# Designing a minibinder around a helical phenylalanine

A phenylalanine on a helix of the target stood at the middle of this binding site, with valine and leucine just before it and polar side chains farther along. The target was an oligoketide cyclase/lipid transport protein from Nitrososphaera, possibly one domain of it, and the binder had 91 residues.

Target sequence: MTTINASRKVQAPLDRVWEIIADVDSEPKYYPGLNSVRNISTNGNVIEREVTVGFRNSHGKQTVMLNPKRSVEVIMREGVMTGKRTVTLTPLDGGTATKIDISWDIEVPGVPVLFRGNVKNNIAKGTEEALERIARATQ

Starting binder: MNDNETYGFTEEELRVIFEAVLVVDGNIVKVDPKTGIATDADGDVYDLLKFPISESEEMLQFLIDEYEERGLDEDIRDKLIDIYEKLEASQ

Predicted starting complex, target first:
Amino acid sequence: MTTINASRKVQAPLDRVWEIIADVDSEPKYYPGLNSVRNISTNGNVIEREVTVGFRNSHGKQTVMLNPKRSVEVIMREGVMTGKRTVTLTPLDGGTATKIDISWDIEVPGVPVLFRGNVKNNIAKGTEEALERIARATQ
Amino acid sequence: MNDNETYGFTEEELRVIFEAVLVVDGNIVKVDPKTGIATDADGDVYDLLKFPISESEEMLQFLIDEYEERGLDEDIRDKLIDIYEKLEASQ
């Protein structure tokens, strides 16, 4: 398991940031390595979906769990990447700002061992870009 | 069926492989065809002569696919295919 972490403080209340991150169907707008999302089923705050990713245009299956105003968890069950991505929100500055933490706990079994470092570095770079895009969307 | 079985790449084969690796993968920063060692930007070291055959096979397939998808040098791609076919025939 590899852990990738990124954090960003945004000048927006938690509820505003939640509106952006809870719209998980729009994640391709924010995550550069995520090409498309197709929801299979939705049951309350749990979404089953299929995705295509930029790495060799491969497919994956995911379970998305929304924990309102706290976190979004994405469990990656099948594909080039397996594991979990978690977005967690923490209110700051008496509620005028929000800390966004993105944590990946993953393996890349669909990637040959020599190239796993490049793939993981691209995920880390893409995560920083996602934080930037999310921050811009809150403005 | 031996999990430690390796394919003994020649220095010539390693030169072809490493040329392709440096083009395809921006995280590998140093290679040595005489030893079969690649080093990444984090300082992690990979010894291609110690890869299990299945790992070497996946590596070669990945490089060939990248060369095809990106429309890269056909001569290098063909040399990678020749190495891949030789590896397959050794099994």
């Amino acid at each position: 398991m590899t852990t990738i972490n990124a954090s960003r403080k945004v000048q927006a209340p938690l509820d505003r940031v939640w509106e952006i991150i809870a719209d998980v169907d729009s994640e391709p707008k924010y995550y550069p390595g995520l090409n498309s999302v197709r929801n299979i089923s939705t049951n309350g705050n749990v979404i089953e979906r299929e995705v295509t990713v930029g790495f060799r245009n491969s497919h994956g299956k995911q379970t998305v769990m929304l924990n309102p105003k706290r976190s979004v968890e994405v469990i990656m069950r099948e594909g080039v990447m397996t594991g979990k991505r978690t977005v967690t929100l923490t209110p700051l500055d008496g509620g005028t700002a929000t800390k966004i933490d993105i944590s990946w706990d993953i393996e890349v079994p669909g990637v040959p061992v020599l190239f796993r470092g490049n793939v993981k570095n691209n995920i880390a770079k893409g995560t920083e870009e996602a934080l930037e895009r999310i921050a811009r969307a809150t403005q | 069926m031996n999990d430690n079985e390796t394919y003994g790449f020649t220095e010539e084969e390693l030169r072809v492989i490493f040329e392709a690796v440096l083009v395809v993968d921006g995280n590998i920063v140093k290679v040595d065809p005489k030893t079969g060692i690649a080093t990444d930007a984090d300082g992690d070291v990979y010894d291609l002569l110690k890869f299990p055959i299945s790992e070497s096979e996946e590596m070669l397939q990945f490089l060939i696919d990248e060369y095809e998808e990106r429309g890269l040098d056909e001569d290098i791609r063909d040399k990678l295919i020749d190495i891949y076919e030789k590896l397959e025939a050794s099994q």

All structures and binding effects here were model predictions, and experiments might show otherwise.

That phenylalanine, F115, formed a hydrophobic patch with the target's P112, V113 and L114. The target's G117, N118, N121 and K125 lay toward one side, and its F55 and R56 on a nearby loop. Each design was made from the best one so far, called the reference, and compared with it. Substitutions always refer to the binder.

## The loop after helix 1 and the aromatic contact on helix 2

The first design combined the loop substitutions D25→N and F51→L. D25 had rested against the target's F115 and N118, and F51 against its V113. In the prediction, this variant seemed to bind far less strongly than the reference. N25 kept its contacts and added a hydrogen bond to the target's L114 backbone, but L51 made no steady contact, and the binder's V21, N27 and I28 each lost some packing. Leucine may have been too small to replace the ring, although neither substitution was tested alone.

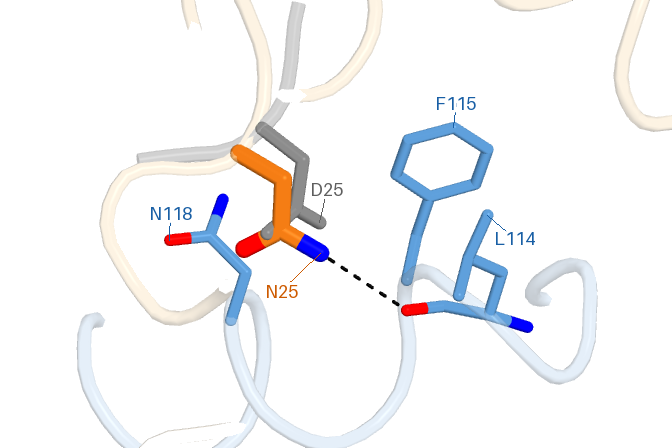
D25→N beside the target's L114, F115 and N118, with the old side chain gray, the new one orange and target residues blue. In every panel, a dashed line is a polar contact in that particular model; the text counts only contacts that most of the models share.

N27→I replaced a loop residue that lay against the target's G117 and N118 and hydrogen-bonded to its N121. Given this substitution, the design was expected to roughly equal the reference. Isoleucine kept the packing without the hydrogen bond, suggesting that the bond contributed little. N27 stayed.

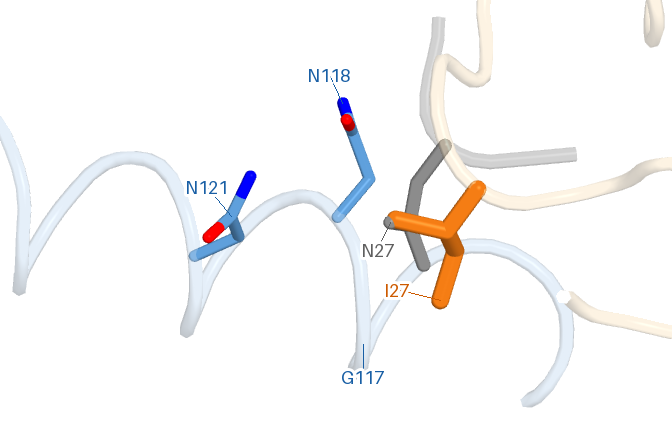
N27→I with the target's G117, N118 and N121.

F62→G removed a helix 2 ring that touched the target's F55, R56, P112 and F115. Predicted binding was far weaker, and the binder could not be placed with confidence. Glycine probably left a gap where the ring had bridged the target's loop and helix, and it also tends to destabilize helices.

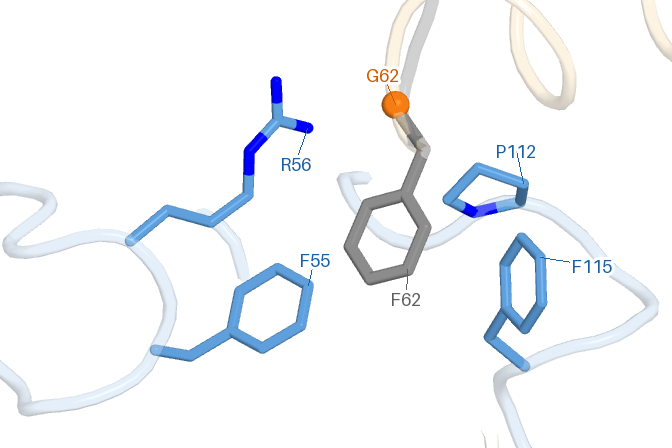
F62→G, overlaid on the reference pose, with the target's F55, R56, P112 and F115.

D25→F exchanged the small acid beside the target's F115 and N118 for a ring. The modelled variant appeared to bind far less strongly than the reference and had no reliable binding arrangement. A nearby target phenylalanine evidently did not make this a good place for another; aspartate may have suited the loop's shape or the partly polar surroundings better.

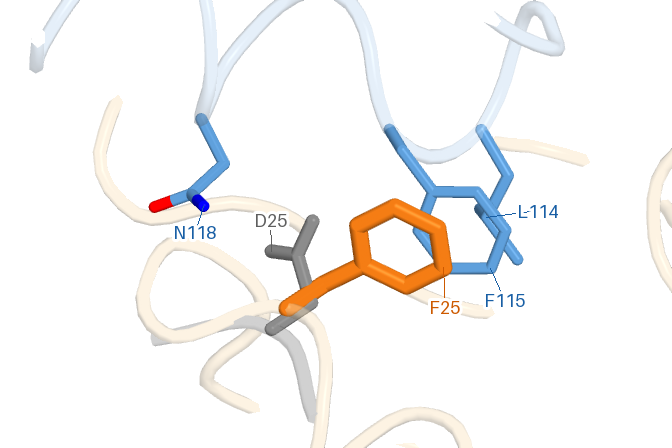
D25→F, overlaid on the reference pose, with the target's L114, F115 and N118.

I28→F enlarged a loop residue that touched the target's L114. This design was expected to match the reference approximately. F28 still met L114, so either hydrophobic side chain apparently served. The binder's D42 gained a hydrogen bond to the target's N121 and its E69 a salt bridge to the target's R56, while N27 lost contact with the target's G117. The substitution was not kept.

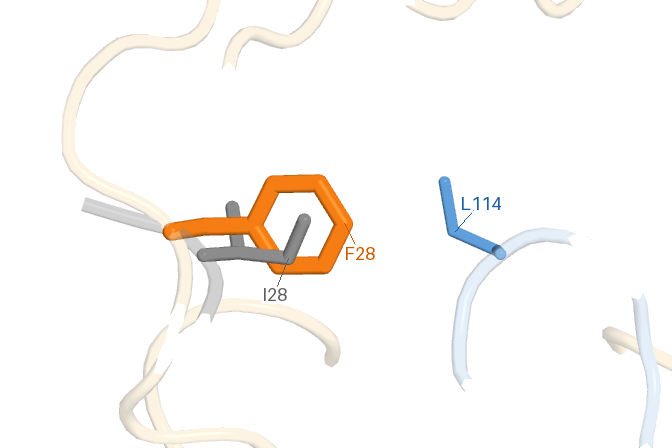
I28→F with the target's L114.

The next design joined N27→F, A38→E and E55→L. N27 had contacted the target's G117, N118 and N121, while A38, on strand 2, grazed its L114. The binder's E55, on helix 2, had packed against the target's V113 and hydrogen-bonded to its backbone. Computed binding was far weaker, with no dependable pose. Added bulk, a charge beside the target's leucine or the loss of a polar side chain could each have contributed.

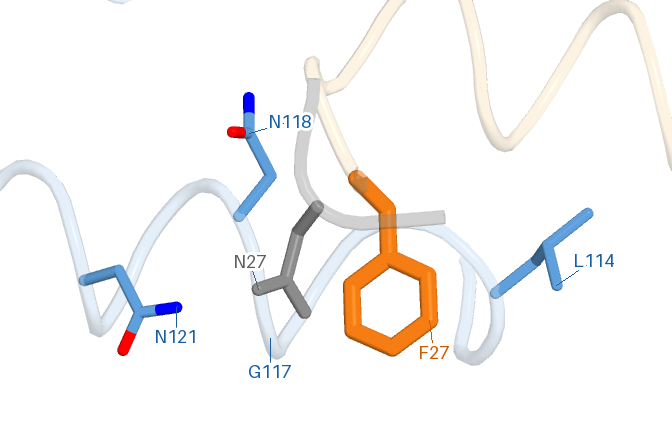
N27→F, overlaid on the reference pose, with the target's L114, G117, N118 and N121.

N27→E, F62→Y and L63→Y were then made together. N27 had faced the target's G117, N118 and N121, F62 had spanned its F55, R56, P112 and F115, and L63 had also touched F115. This variant seemed, by prediction, to bind far less strongly than the reference, and its placement was uncertain. Crowding near the target's F115 was one possibility, but no single substitution could be blamed.

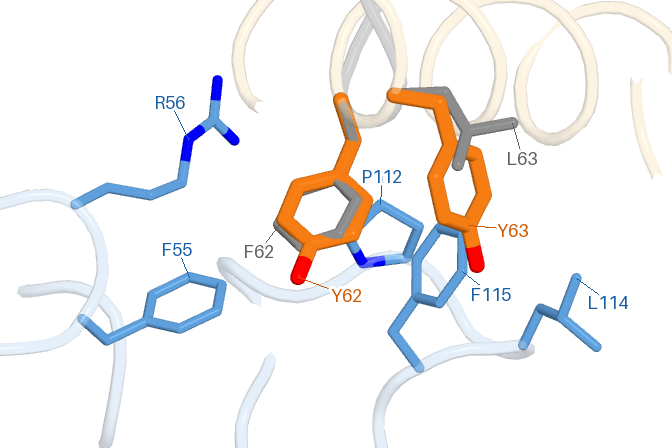
F62→Y and L63→Y, overlaid on the reference pose, with the target's F55, R56, P112, L114 and F115.

F62→R put a positive charge where the ring had met the target's F55, R56, P112 and F115. The design was expected to fall far short of the reference. The binder shifted, R62 lay against the target's L114 instead, and the binder's V21 and E58 lost packing on the target's F115 and P112, respectively. Arginine probably suited neither the hydrophobic surface nor the like charge of the target's R56.

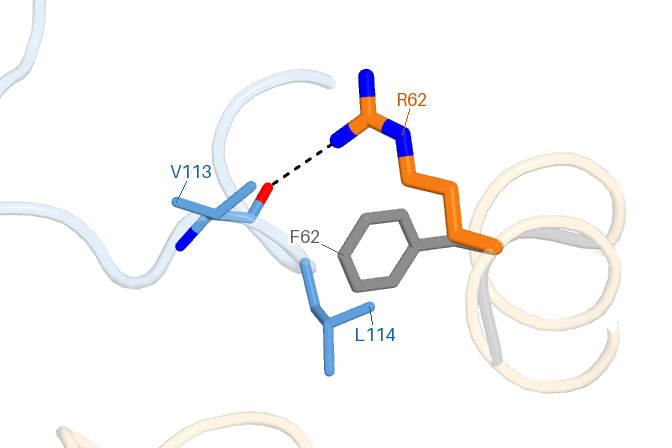
F62→R with the target's V113 and L114, the earlier binder overlaid on the new pose.

## The polar edge of the target helix

G26→I and D42→K changed two loop positions. G26 had only brushed the target's N118, and D42 had no steady contact. Predicted binding was about the same, and the reference stood. I26 likewise only brushed N118 and K42 found no lasting partner, so neither appeared to add anything.

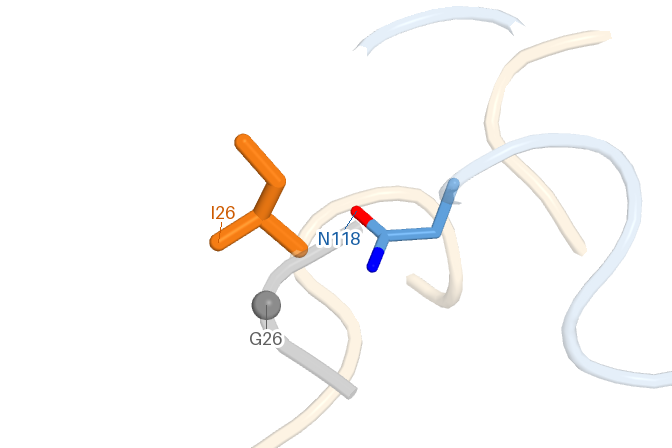
G26→I with the target's N118.

G26→D placed an acid at that same lightly touching position beside the target's N118. The modelled variant appeared to bind more strongly and became the reference. D26 hydrogen-bonded to the target's N118 and N121 and formed a salt bridge with its K125, while the binder's N27 gave up its contacts with those asparagines. The carboxylate likely complemented these amides and the positive charge as glycine and isoleucine could not.

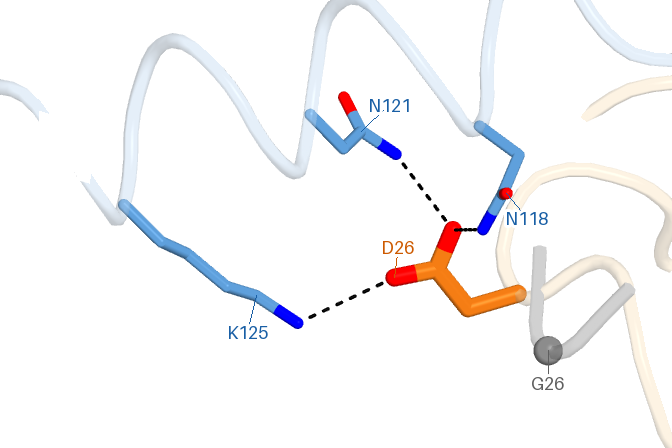
G26→D with the target's N118, N121 and K125.

## The borders of the hydrophobic patch

E55→Q neutralized the binder residue that packed on the target's V113 and hydrogen-bonded to its backbone. This design was expected to bind about as well as the reference, and was not carried forward. Q55 retained the packing but lost the bond, suggesting that neither the bond nor the charge was essential.

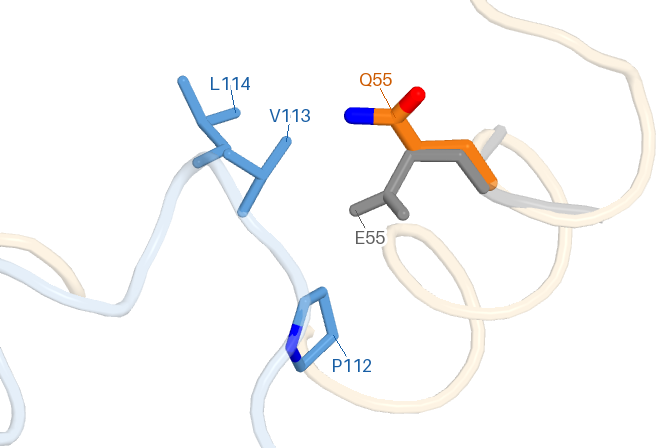
E55→Q with the target's P112, V113 and L114.

D25→E, L63→F and D65→P came next. D25 had touched the target's F115 and N118, L63 its F115, and D65 had formed a salt bridge with its R56. Computed binding was far weaker, and no trustworthy pose emerged. Proline could have disrupted helix 2 while removing the salt bridge, or the larger side chains could have fitted poorly near the target's F115.

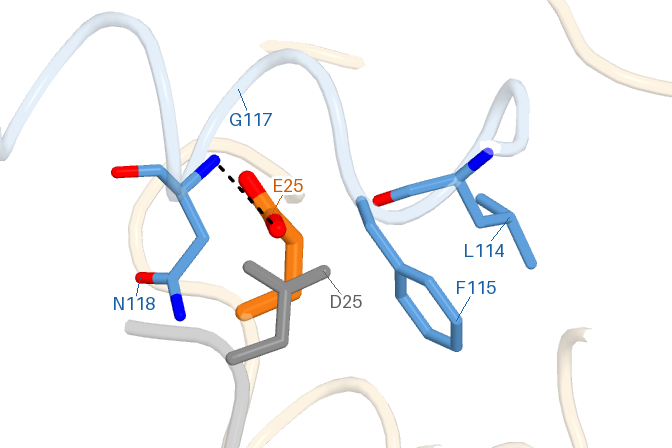
D25→E, overlaid on the reference pose, with the target's L114, F115, G117 and N118.

D25→F was then paired with Q61→K. D25 had lain against the target's F115 and N118, whereas Q61, on helix 2, had skimmed its R56. In the prediction, the variant seemed to bind far less strongly than the reference. F25 packed on the target's L114 and F115, and K61 made no steady contact. The binder's N27, F62 and E66 gained contacts, but D26 lost its hydrogen bonds and salt bridge. The ring may have displaced the loop, consistent with its earlier poor showing alone.

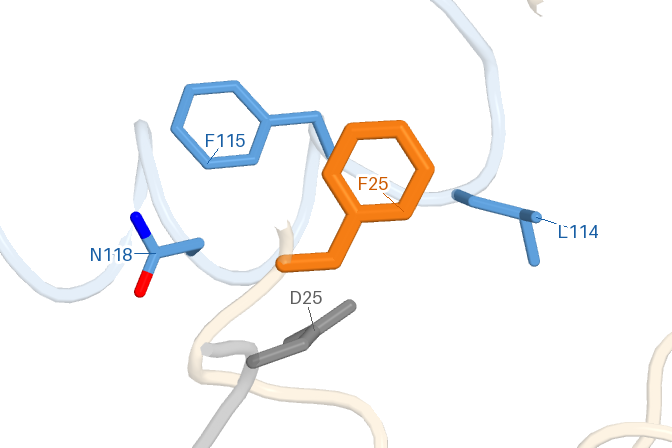
D25→F with the target's L114, F115 and N118.

## Helix 2, the target loop and the flanking contacts

N4→D and F62→Y formed the next design. N4, in a loop near the N-terminus, had no steady contact, and F62 in this reference touched the target's F55, P112 and F115. The design was expected to surpass the reference, and both substitutions were carried forward. Y62 preserved the ring's contacts, and D4 had no steady partner. D26 traded its earlier bonds and salt bridge for a backbone hydrogen bond to the target's N118, while N27 regained the target's N118 and N121. These contacts did not clearly explain the gain, and neither substitution could be credited alone. Tyrosine was at least tolerated, so the earlier loss with Y62 probably involved its companion substitutions.

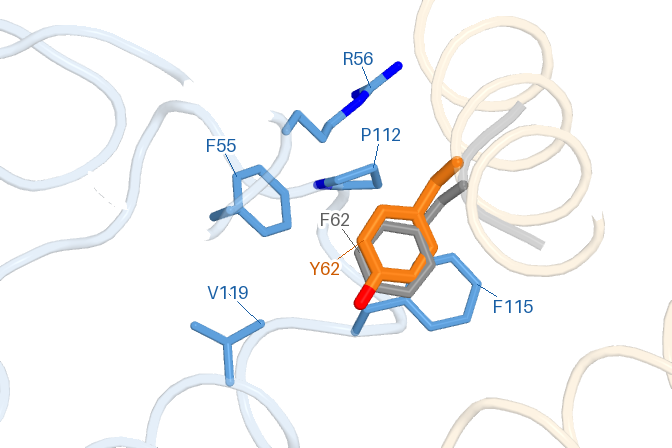
F62→Y with the target's F55, R56, P112, F115 and V119.

D25→A accompanied the loop substitution L48→F. D25 had contacted the target's F115 and N118, and L48 had barely reached its L114. Predicted binding was weaker. A25 touched only F115, while F48 packed on L114. The binder's V24 gained contacts with the target's F115 and N118, and D26 changed how it bonded to N118, but the binder's V21 lost the target's L114 and F115. The new packing may not have made up for those losses.

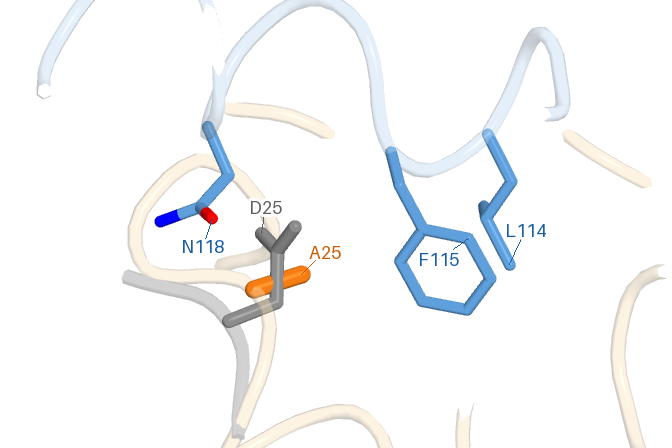
D25→A with the target's L114, F115 and N118.

Another design combined V24→I on helix 1 with E66→Q and E69→Y on helix 2. V24 had grazed the target's N118, E66 had no steady contact, and E69 had brushed the target's G54. The modelled variant appeared to bind more strongly and became the reference. I24 still only grazed N118, but Q66 and Y69 both packed on the target's F55. Y62 reached the target's R56, and D26 recovered its earlier hydrogen bond to the target's N118 and salt bridge to its K125. D26's backbone bond and N27's hydrogen bond were lost. Uncharged side chains covering the target's F55 plausibly helped, though no substitution was isolated.

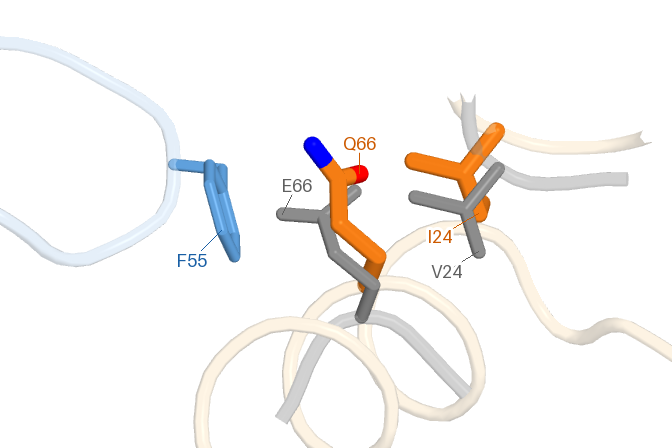
V24→I and E66→Q, with the target's F55.

## The whole interface

That last design was the best overall, carrying N4→D, V24→I, G26→D, F62→Y, E66→Q and E69→Y. It was predicted to bind far more strongly than the starting design, with a confidently modelled interface.

Final binder: MNDDETYGFTEEELRVIFEAVLVIDDNIVKVDPKTGIATDADGDVYDLLKFPISESEEMLQYLIDQYEYRGLDEDIRDKLIDIYEKLEASQ

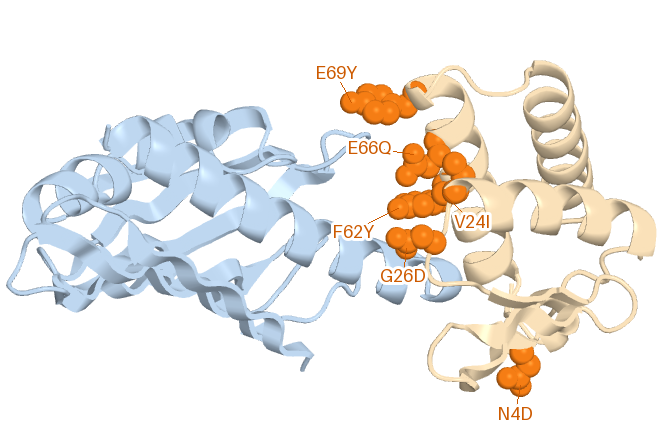
The final complex, with the target pale blue, the binder pale orange and side chains differing from the start as orange spheres.

The predictions favored hydrophobic cover for the target's V113, L114 and F115, supplied by the binder's V21, I28, Y46, F51, M59 and L63. They favored an aromatic ring at binder position 62, bridging the target's loop and helix, and an aspartate at 26, facing the target's N118 and K125. Around the target's F55 and R56, the favored design held Q66 and Y69 against the ring and D65 against the charge. Binder positions 27, 28 and 55 tolerated isoleucine, phenylalanine and glutamine, respectively, without predicted gain.

The predictions argued against glycine or arginine at binder position 62 and phenylalanine at 25. Every design that replaced D25 fared worse, though most carried other substitutions too. With less certainty, since these changes came only in combinations, they also argued against shrinking F51, enlarging L63 or putting proline into helix 2.